User: The target is the plasmid mobilization relaxosome protein MobC from Megamonas: MKKKSPRLQLNIRLTPEQNELIKQKLEQTQISKTQLIIDSINNNPIYIIPNLEQTISQIKYLGNKVNELSNKIETKDENTEKLLQEIQQGCDEFWQLLKSLKQEKQKQV
The starting design is a 70-residue minibinder: MEREIKELAEEFGERMMRFLEPIIEFLRRLLEEVEGDEEFREEREEIRELIEEAEAHIEKLEELFEEIRR

The predicted pose of the binder on its target:
């Protein structure tokens, strides 16, 4: 058996709604409060990547605008058409990455 | 588990950079095709704004990438 590390206390104040949410998660997962908190911190990429949701929204906006402009303005250059294809492929890859981030969060909760 | 999330964040940043760079180049080429064309005056203004927005996102991503490397 490994020697136990010293234990520290974390004191937080919760609303009744926050406390009920924590209780529900503990019942669903059958883990300790400490483990729930540590797992939630380690497995939520939104808290680790600042401005992630704002950046996602701006990327969606840009992709939509590229598509709109490509329909209004006819491109005559093969290199420009290749760029449009790269952008459309990048949008698909970006959405797959977002799905992976959401799936990792759900699997660990 | 902390490493797994950090690796996903780094991959996200790299894919965003590879997505934004072609967008900026595409928009610049499109702007050149409609330069001086009064029919597309509103689109020219929109393209310039989109380029500025995309360049700002690249700057934010570079800052985020530096923080992830810490």
């Amino acid at each position: 058996m490994k020697k136990k590390s010293p234990r520290l206390q974390l004191n937080i104040r919760l609303t009744p709604e926050q406390n009920e949410l924590i209780k529900q998660k503990l019942e669903q997962t059958q883990i300790s409060k400490t483990q729930l908190i540590i797992d939630s911190i380690n497995n939520n990429p939104i808290y680790i990547i600042p401005n992630l949701e704002q950046t996602i929204s701006q990327i969606k906006y840009l992709g939509n605008k590229v598509n709109e402009l490509s329909n209004k303005i006819e491109t005559k250059d093969e290199n420009t058409e290749k760029l449009l294809q790269e952008i459309q492929q990048g949008c698909d890859e970006f959405w797959q990455l977002l799905k992976s981030l959401k799936q990792e969060k759900q699997k660990q909760v | 588990m902390e490493r797994e999330i950090k690796e996903l964040a780094e991959e996200f940043g790299e894919r965003m950079m590879r997505f934004l760079e072609p967008i900026i180049e595409f928009l610049r080429r499109l702007l050149e095709e409609v330069e001086g064309d009064e029919e597309f005056r509103e689109e020219r203004e929109e393209i310039r704004e989109l380029i500025e927005e995309a360049e700002a996102h690249i700057e934010k991503l570079e800052e985020l990438f530096e923080e992830i490397r810490r």
How does it sit?

Expert: Its two helices lie along a helical, largely hydrophobic surface of MobC. The first sets F12, M16, F19, I23 and F26 against target residues including L52, I59, V66, I87 and F94. The second meets the target's Q58, Y61, L62, K65 and L69. All structures and binding outcomes here are computed, with no affinity measurements behind them.

User: Would E46->Q in the binder help or hurt the interaction?

Expert: Neither, by the prediction. In the second helix, E46 forms a salt bridge with the target's K65 but sits near the like-charged E68. Glutamine gives up both attraction and repulsion, which may cancel, and only grazes K65 and L69.

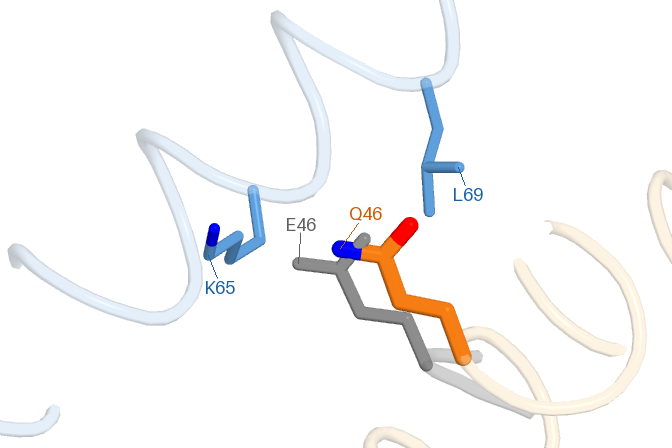
E46->Q beside K65 and L69, with the old side chain gray, the new one orange and target residues blue. These views use one predicted model apiece and draw its polar contacts as dashes; a bond that most other predictions lack is treated as absent in the text.

User: How does the mutant with I23->T, F26->P, L27->W and E43->N fare against the best design so far?

Expert: It is predicted to fare far worse, with no reliable pose. I23 and F26 had covered the target's V66 and I87, while L27 and E43 lay by L69. Proline in mid-helix and the loss of hydrophobic bulk are plausible causes, but the mutations cannot be separated.

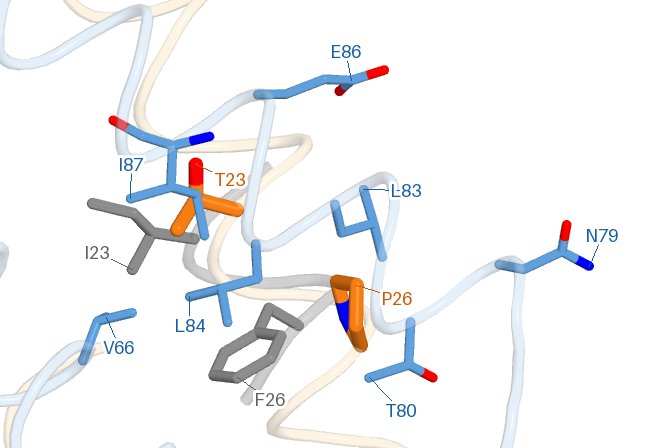
F26->P and I23->T laid onto the earlier pose, near target V66, L83, L84 and I87.

User: Would E4->Q, R15->N, L27->M and A54->M together mature affinity?

Expert: No, predicted affinity erodes, and the binder's placement is uncertain. R15 had hydrogen-bonded to the backbone of the target's E93, which shorter asparagine may not reach. E4 lay near the target's E104, and L27 and A54 made only glancing contact. No single mutation can be blamed.

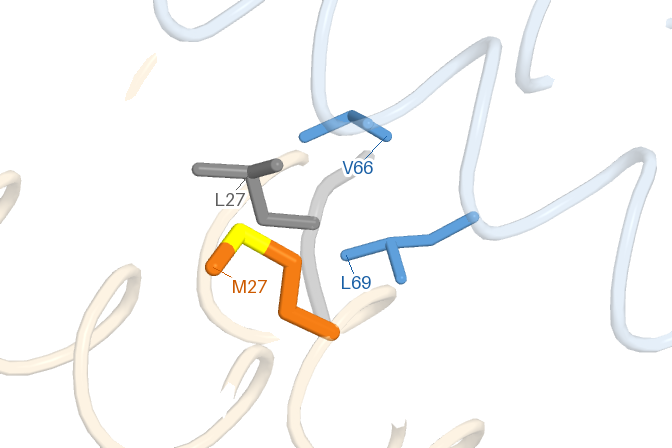
L27->M beside target V66 and L69.

User: Summarise what E43->Q does to binding.

Expert: Predicted binding is essentially unaltered. In the second helix, E43 rests against the target's L69 and K72, and glutamine keeps only L69. The binder's F12 and R15 gain contacts elsewhere, and the charge seems dispensable.

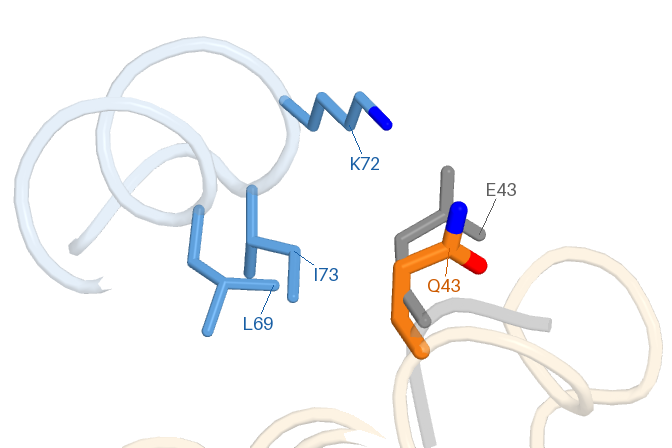
E43->Q with target L69, K72 and I73.

User: Does E67->A help or hurt?

Expert: Neither, in the model. Near the binder's C-terminus, neither side chain makes lasting contact with MobC. A salt bridge appears between the binder's R15 and the target's E93, without a clear benefit.

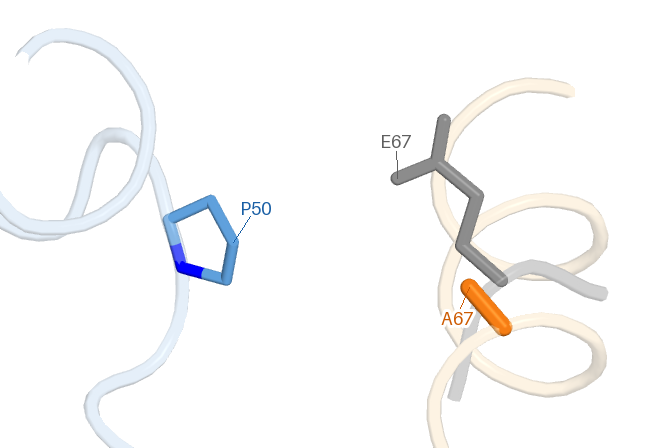
E67->A and target P50.

User: How does E4->I compare with the best design so far?

Expert: It is predicted to fare about equally. Isoleucine removes an acid near the target's E104 and leans on L101. The pose shifts, however, and gains at the binder's N-terminus may be offset by contacts lost at A9, F12 and M16.

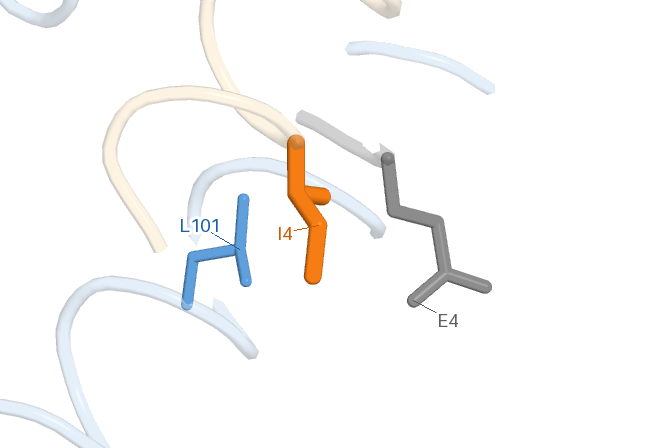
E4->I beside target L101, with the old binder laid onto the new pose.

User: Is F19->M an affinity-maturing change?

Expert: Yes, predicted affinity improves, and this becomes the best design so far. Midway along the first helix, F19 lay on the target's I59, I87, G90 and C91. Methionine keeps I59 and I87 and reaches E86 and F94, while the binder's R15 pairs with E93. A slimmer side chain may fit between these target helices more easily than a rigid ring.

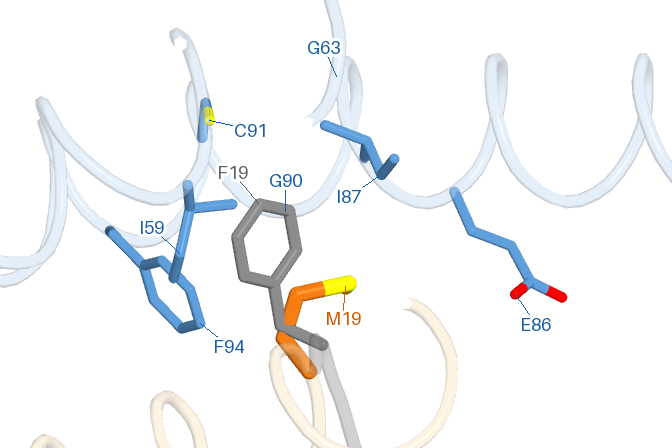
F19->M among target I59, E86, I87, G90, C91 and F94.

User: What is the binding consequence of M16->A, L20->F, P22->K and L27->F together?

Expert: Predicted binding is enhanced, and all four are carried forward. A16 keeps only the target's F94 from methionine's broad footprint, but F20 spreads beyond I59 to T55 and L62, perhaps using the vacated room. K22 forms a salt bridge with the target's E86 and replaces a helix-straining proline. F27 settles on K65, V66 and L69, where leucine hardly reached. The credit belongs to the set.

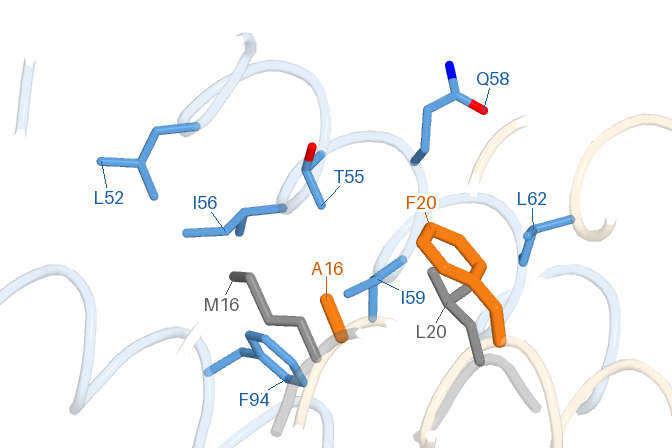
M16->A and L20->F near target T55, I59, L62 and F94.

User: Would M19->V help or hurt?

Expert: Neither is predicted, so methionine stays. Valine keeps the target's G90 but loses I59, I87 and F94, and the contacts do not explain why that costs so little. Perhaps avoiding bulk matters more here than filling the space, or the new F20 compensates.

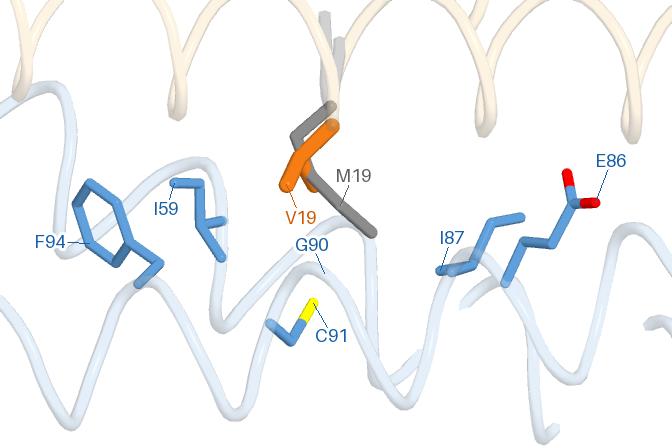
M19->V with target I59, I87, G90 and F94.

User: How does E46->D fare?

Expert: About equally, the model suggests. Shorter aspartate loses the salt bridge to the target's K65 and the closeness to E68. As with glutamine, giving up that pair seems to cost little.

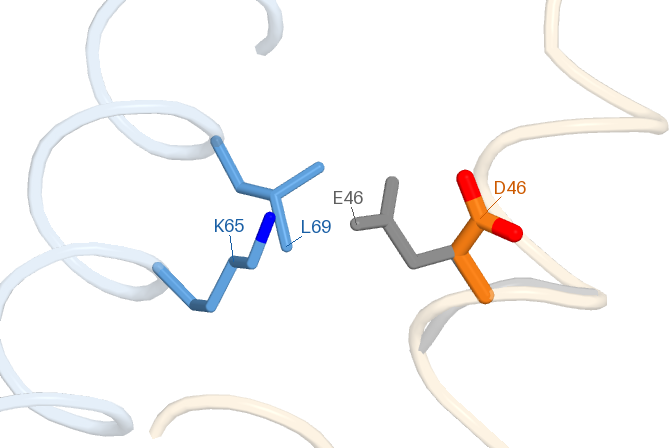
E46->D near target K65 and L69.

User: Would F26->Q count as affinity maturation?

Expert: No, predicted affinity drops sharply. F26 sits among the target's V66, S70, T80, L83, L84 and I87, whereas glutamine touches only E86 and I87. The pose shifts, and the binder's F12 leaves T55, I56 and F94. A polar amide probably cannot replace the ring in this greasy pocket, which suggests F26 anchors the helix.

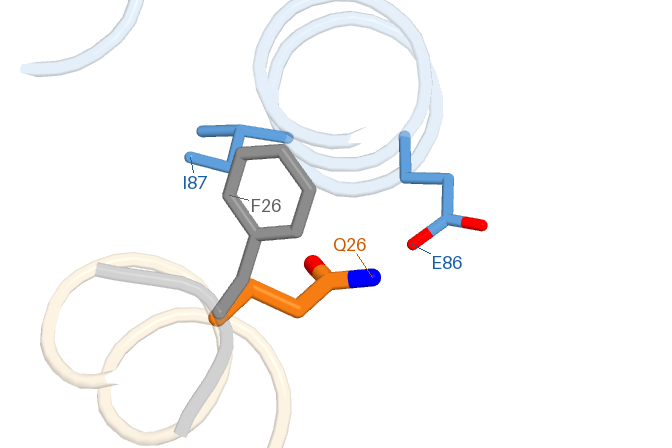
F26->Q with target E86 and I87, the old binder laid onto the new pose.

User: Sum up the effect of F40->W.

Expert: Binding is expected to stay about the same. From the loop between the binder's helices, F40 touches the target's I73. Tryptophan adds K72, but the binder's E43 loses its packing there, so one contact may simply replace another.

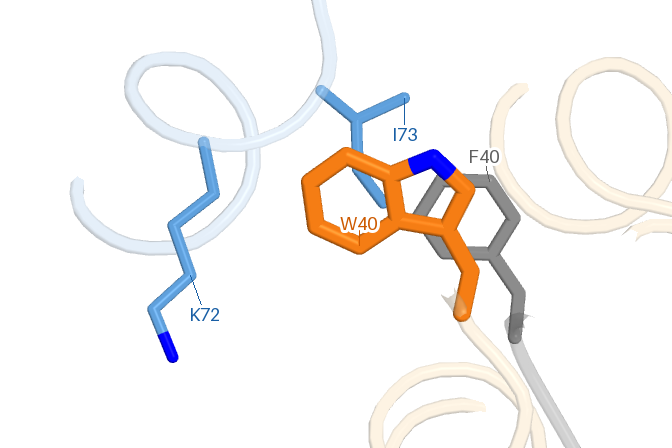
F40->W beside target K72 and I73.

User: Does F40->V help or hurt?

Expert: Neither, as modelled. Valine falls out of contact with the target's I73, and the binder's R29 loses a hydrogen bond to T80. With larger and smaller residues both tolerated, this loop position looks peripheral.

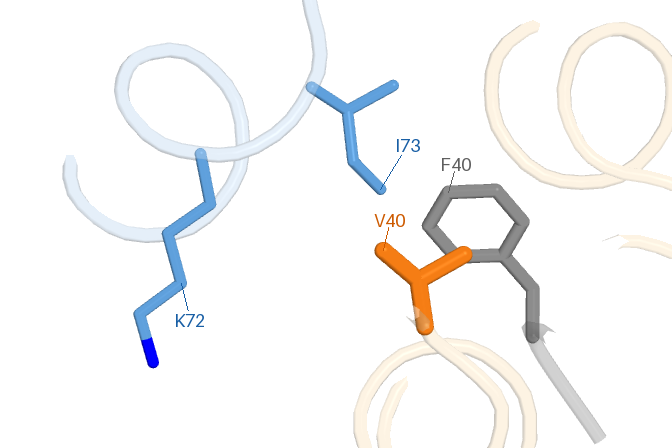
F40->V near target K72 and I73.

User: How does E25->N compare with the best design so far?

Expert: It comes out about level in the prediction. E25, in the first helix, rests on the target's L83, and asparagine does not. Contacts rearrange around the binder's M19 and K22, but this edge position seems to contribute little.

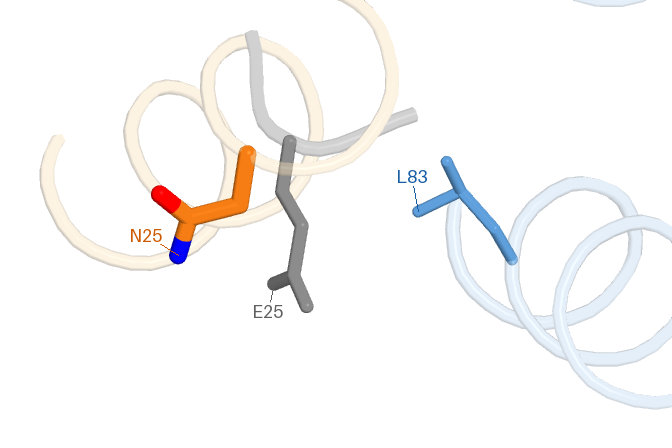
E25->N near target L83.

User: Does L8->F mature affinity?

Expert: Yes, according to the prediction, and it joins the best design so far. Early in the first helix, L8 touched the target's L101. Phenylalanine instead lies against P45, I49 and L97. The larger ring probably spans this hydrophobic patch and secures that end of the helix.

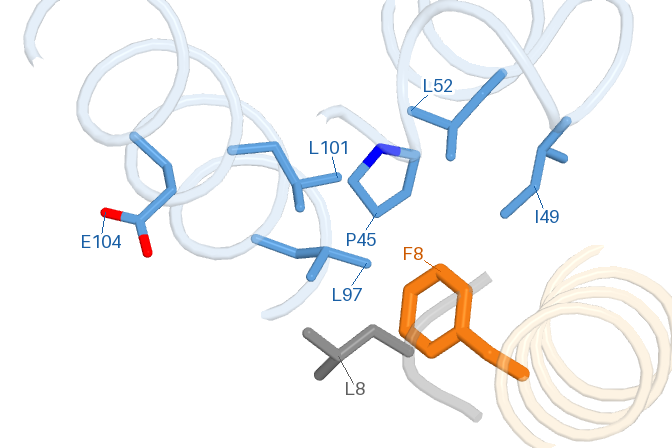
L8->F among target P45, I49, L97 and L101.

User: Summarise the consequence of E25->A, F27->M, E43->D and I68->V.

Expert: Computed binding is about unchanged. M27 covers the target's K65, V66 and L69 as phenylalanine did, and D43 keeps the salt bridge to K72 while losing L69. A25 only brushes L83, and V68 gives up a faint contact with P50. Preserving the main contacts may be why the set is tolerated.

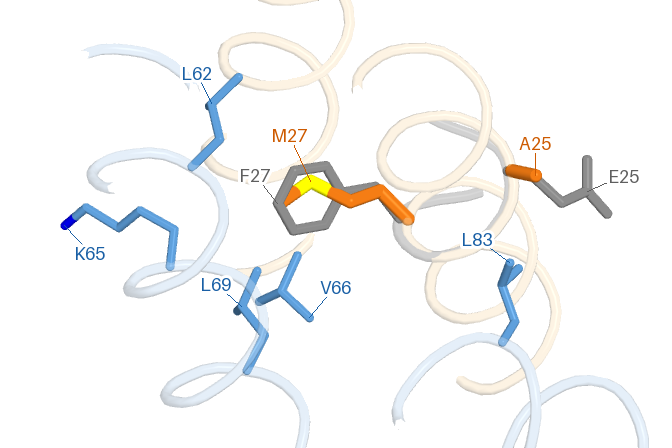
F27->M and E25->A with target K65, V66, L69 and L83.

User: Would I23->M help or hurt?

Expert: Neither, going by the model. Both side chains reach from the first helix to the target's L62 and I87, and methionine trades V66 for I59. Either hydrophobic shape appears to serve.

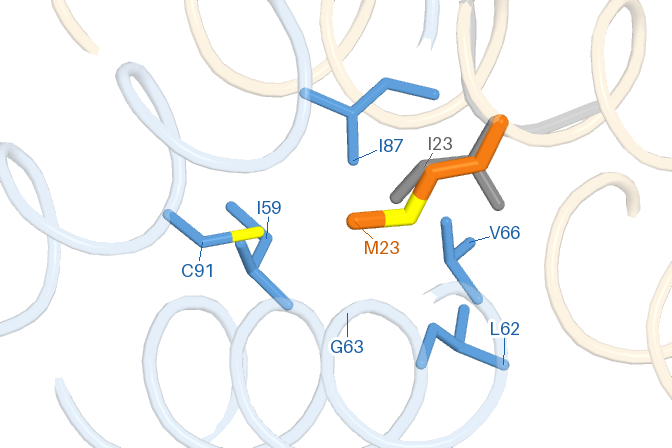
I23->M among target I59, L62, V66 and I87.

User: How does E53->D fare?

Expert: About equally, in predicted terms. E53, in the second helix, only skims the target's Y61 and L62, and aspartate makes no lasting contact. There was probably little to lose.

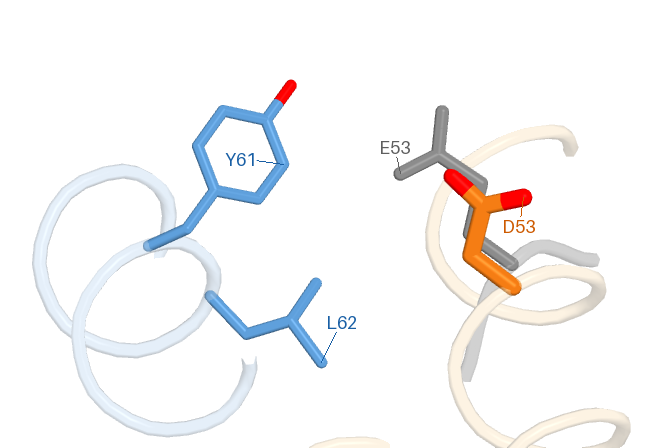
E53->D near target Y61 and L62.

User: Would I47->D, E53->S, K60->R and L64->Y be affinity-maturing?

Expert: No, predicted affinity falls steeply, and no dependable pose emerges. In the second helix, I47 lay on the target's L69 and L64 on P50, while E53 and K60 hardly touched MobC. Putting a charge against L69 is a likely culprit, though no mutant tests it alone.

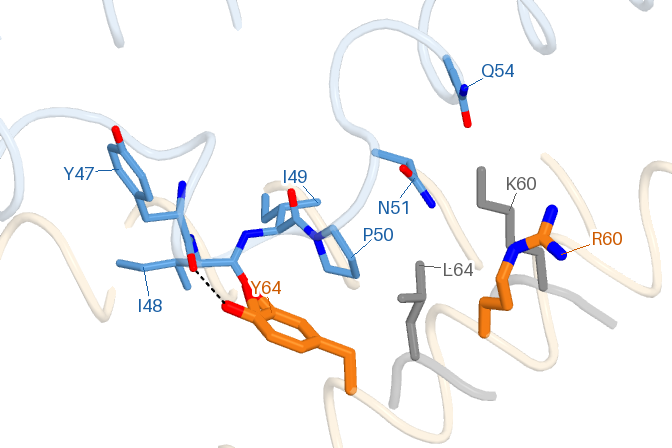
L64->Y and K60->R near target I49, P50, N51 and Q54.

User: Which design is best overall?

Expert: The one carrying L8->F, M16->A, F19->M, L20->F, P22->K and L27->F. It has a confidently modelled interface and is predicted to bind far better than the start: MEREIKEFAEEFGERAMRMFEKIIEFFRRLLEEVEGDEEFREEREEIRELIEEAEAHIEKLEELFEEIRR

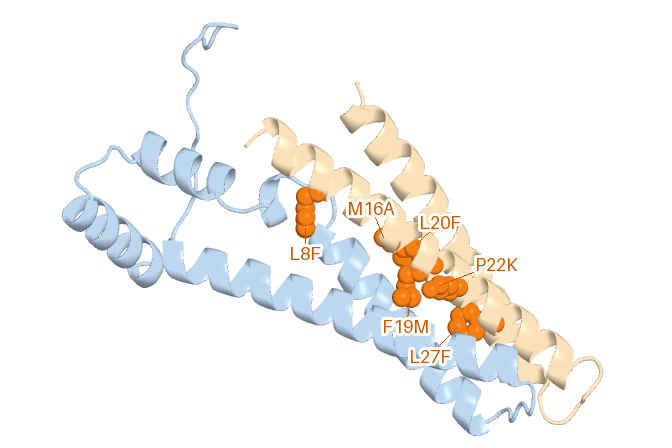
The final complex, with the target pale blue, the binder pale orange and side chains that differ from the start as orange spheres.

User: What does this target want from a binder?

Expert: The predictions favor a continuous hydrophobic stripe along the binder's first helix. The clearest preferences are aromatic rings at F26, in the target's pocket around V66, L84 and I87, and at F8, against P45, I49 and L97. Between them, F12 covers L52 and F94, though it is never varied. Position 19 favors methionine over phenylalanine and tolerates valine, while 23 accepts isoleucine or methionine. A16, F20, K22 and F27 are favored as a group, with the lysine facing the target's E86.

The binder's positions 25, 40, 43, 46 and 53 look permissive, and the salt bridges at 43 and 46 seem to add little. The predictions argue against a polar residue at 26 and, less certainly because other mutations came along, against proline in the first helix or a charge at 47 facing the target's L69.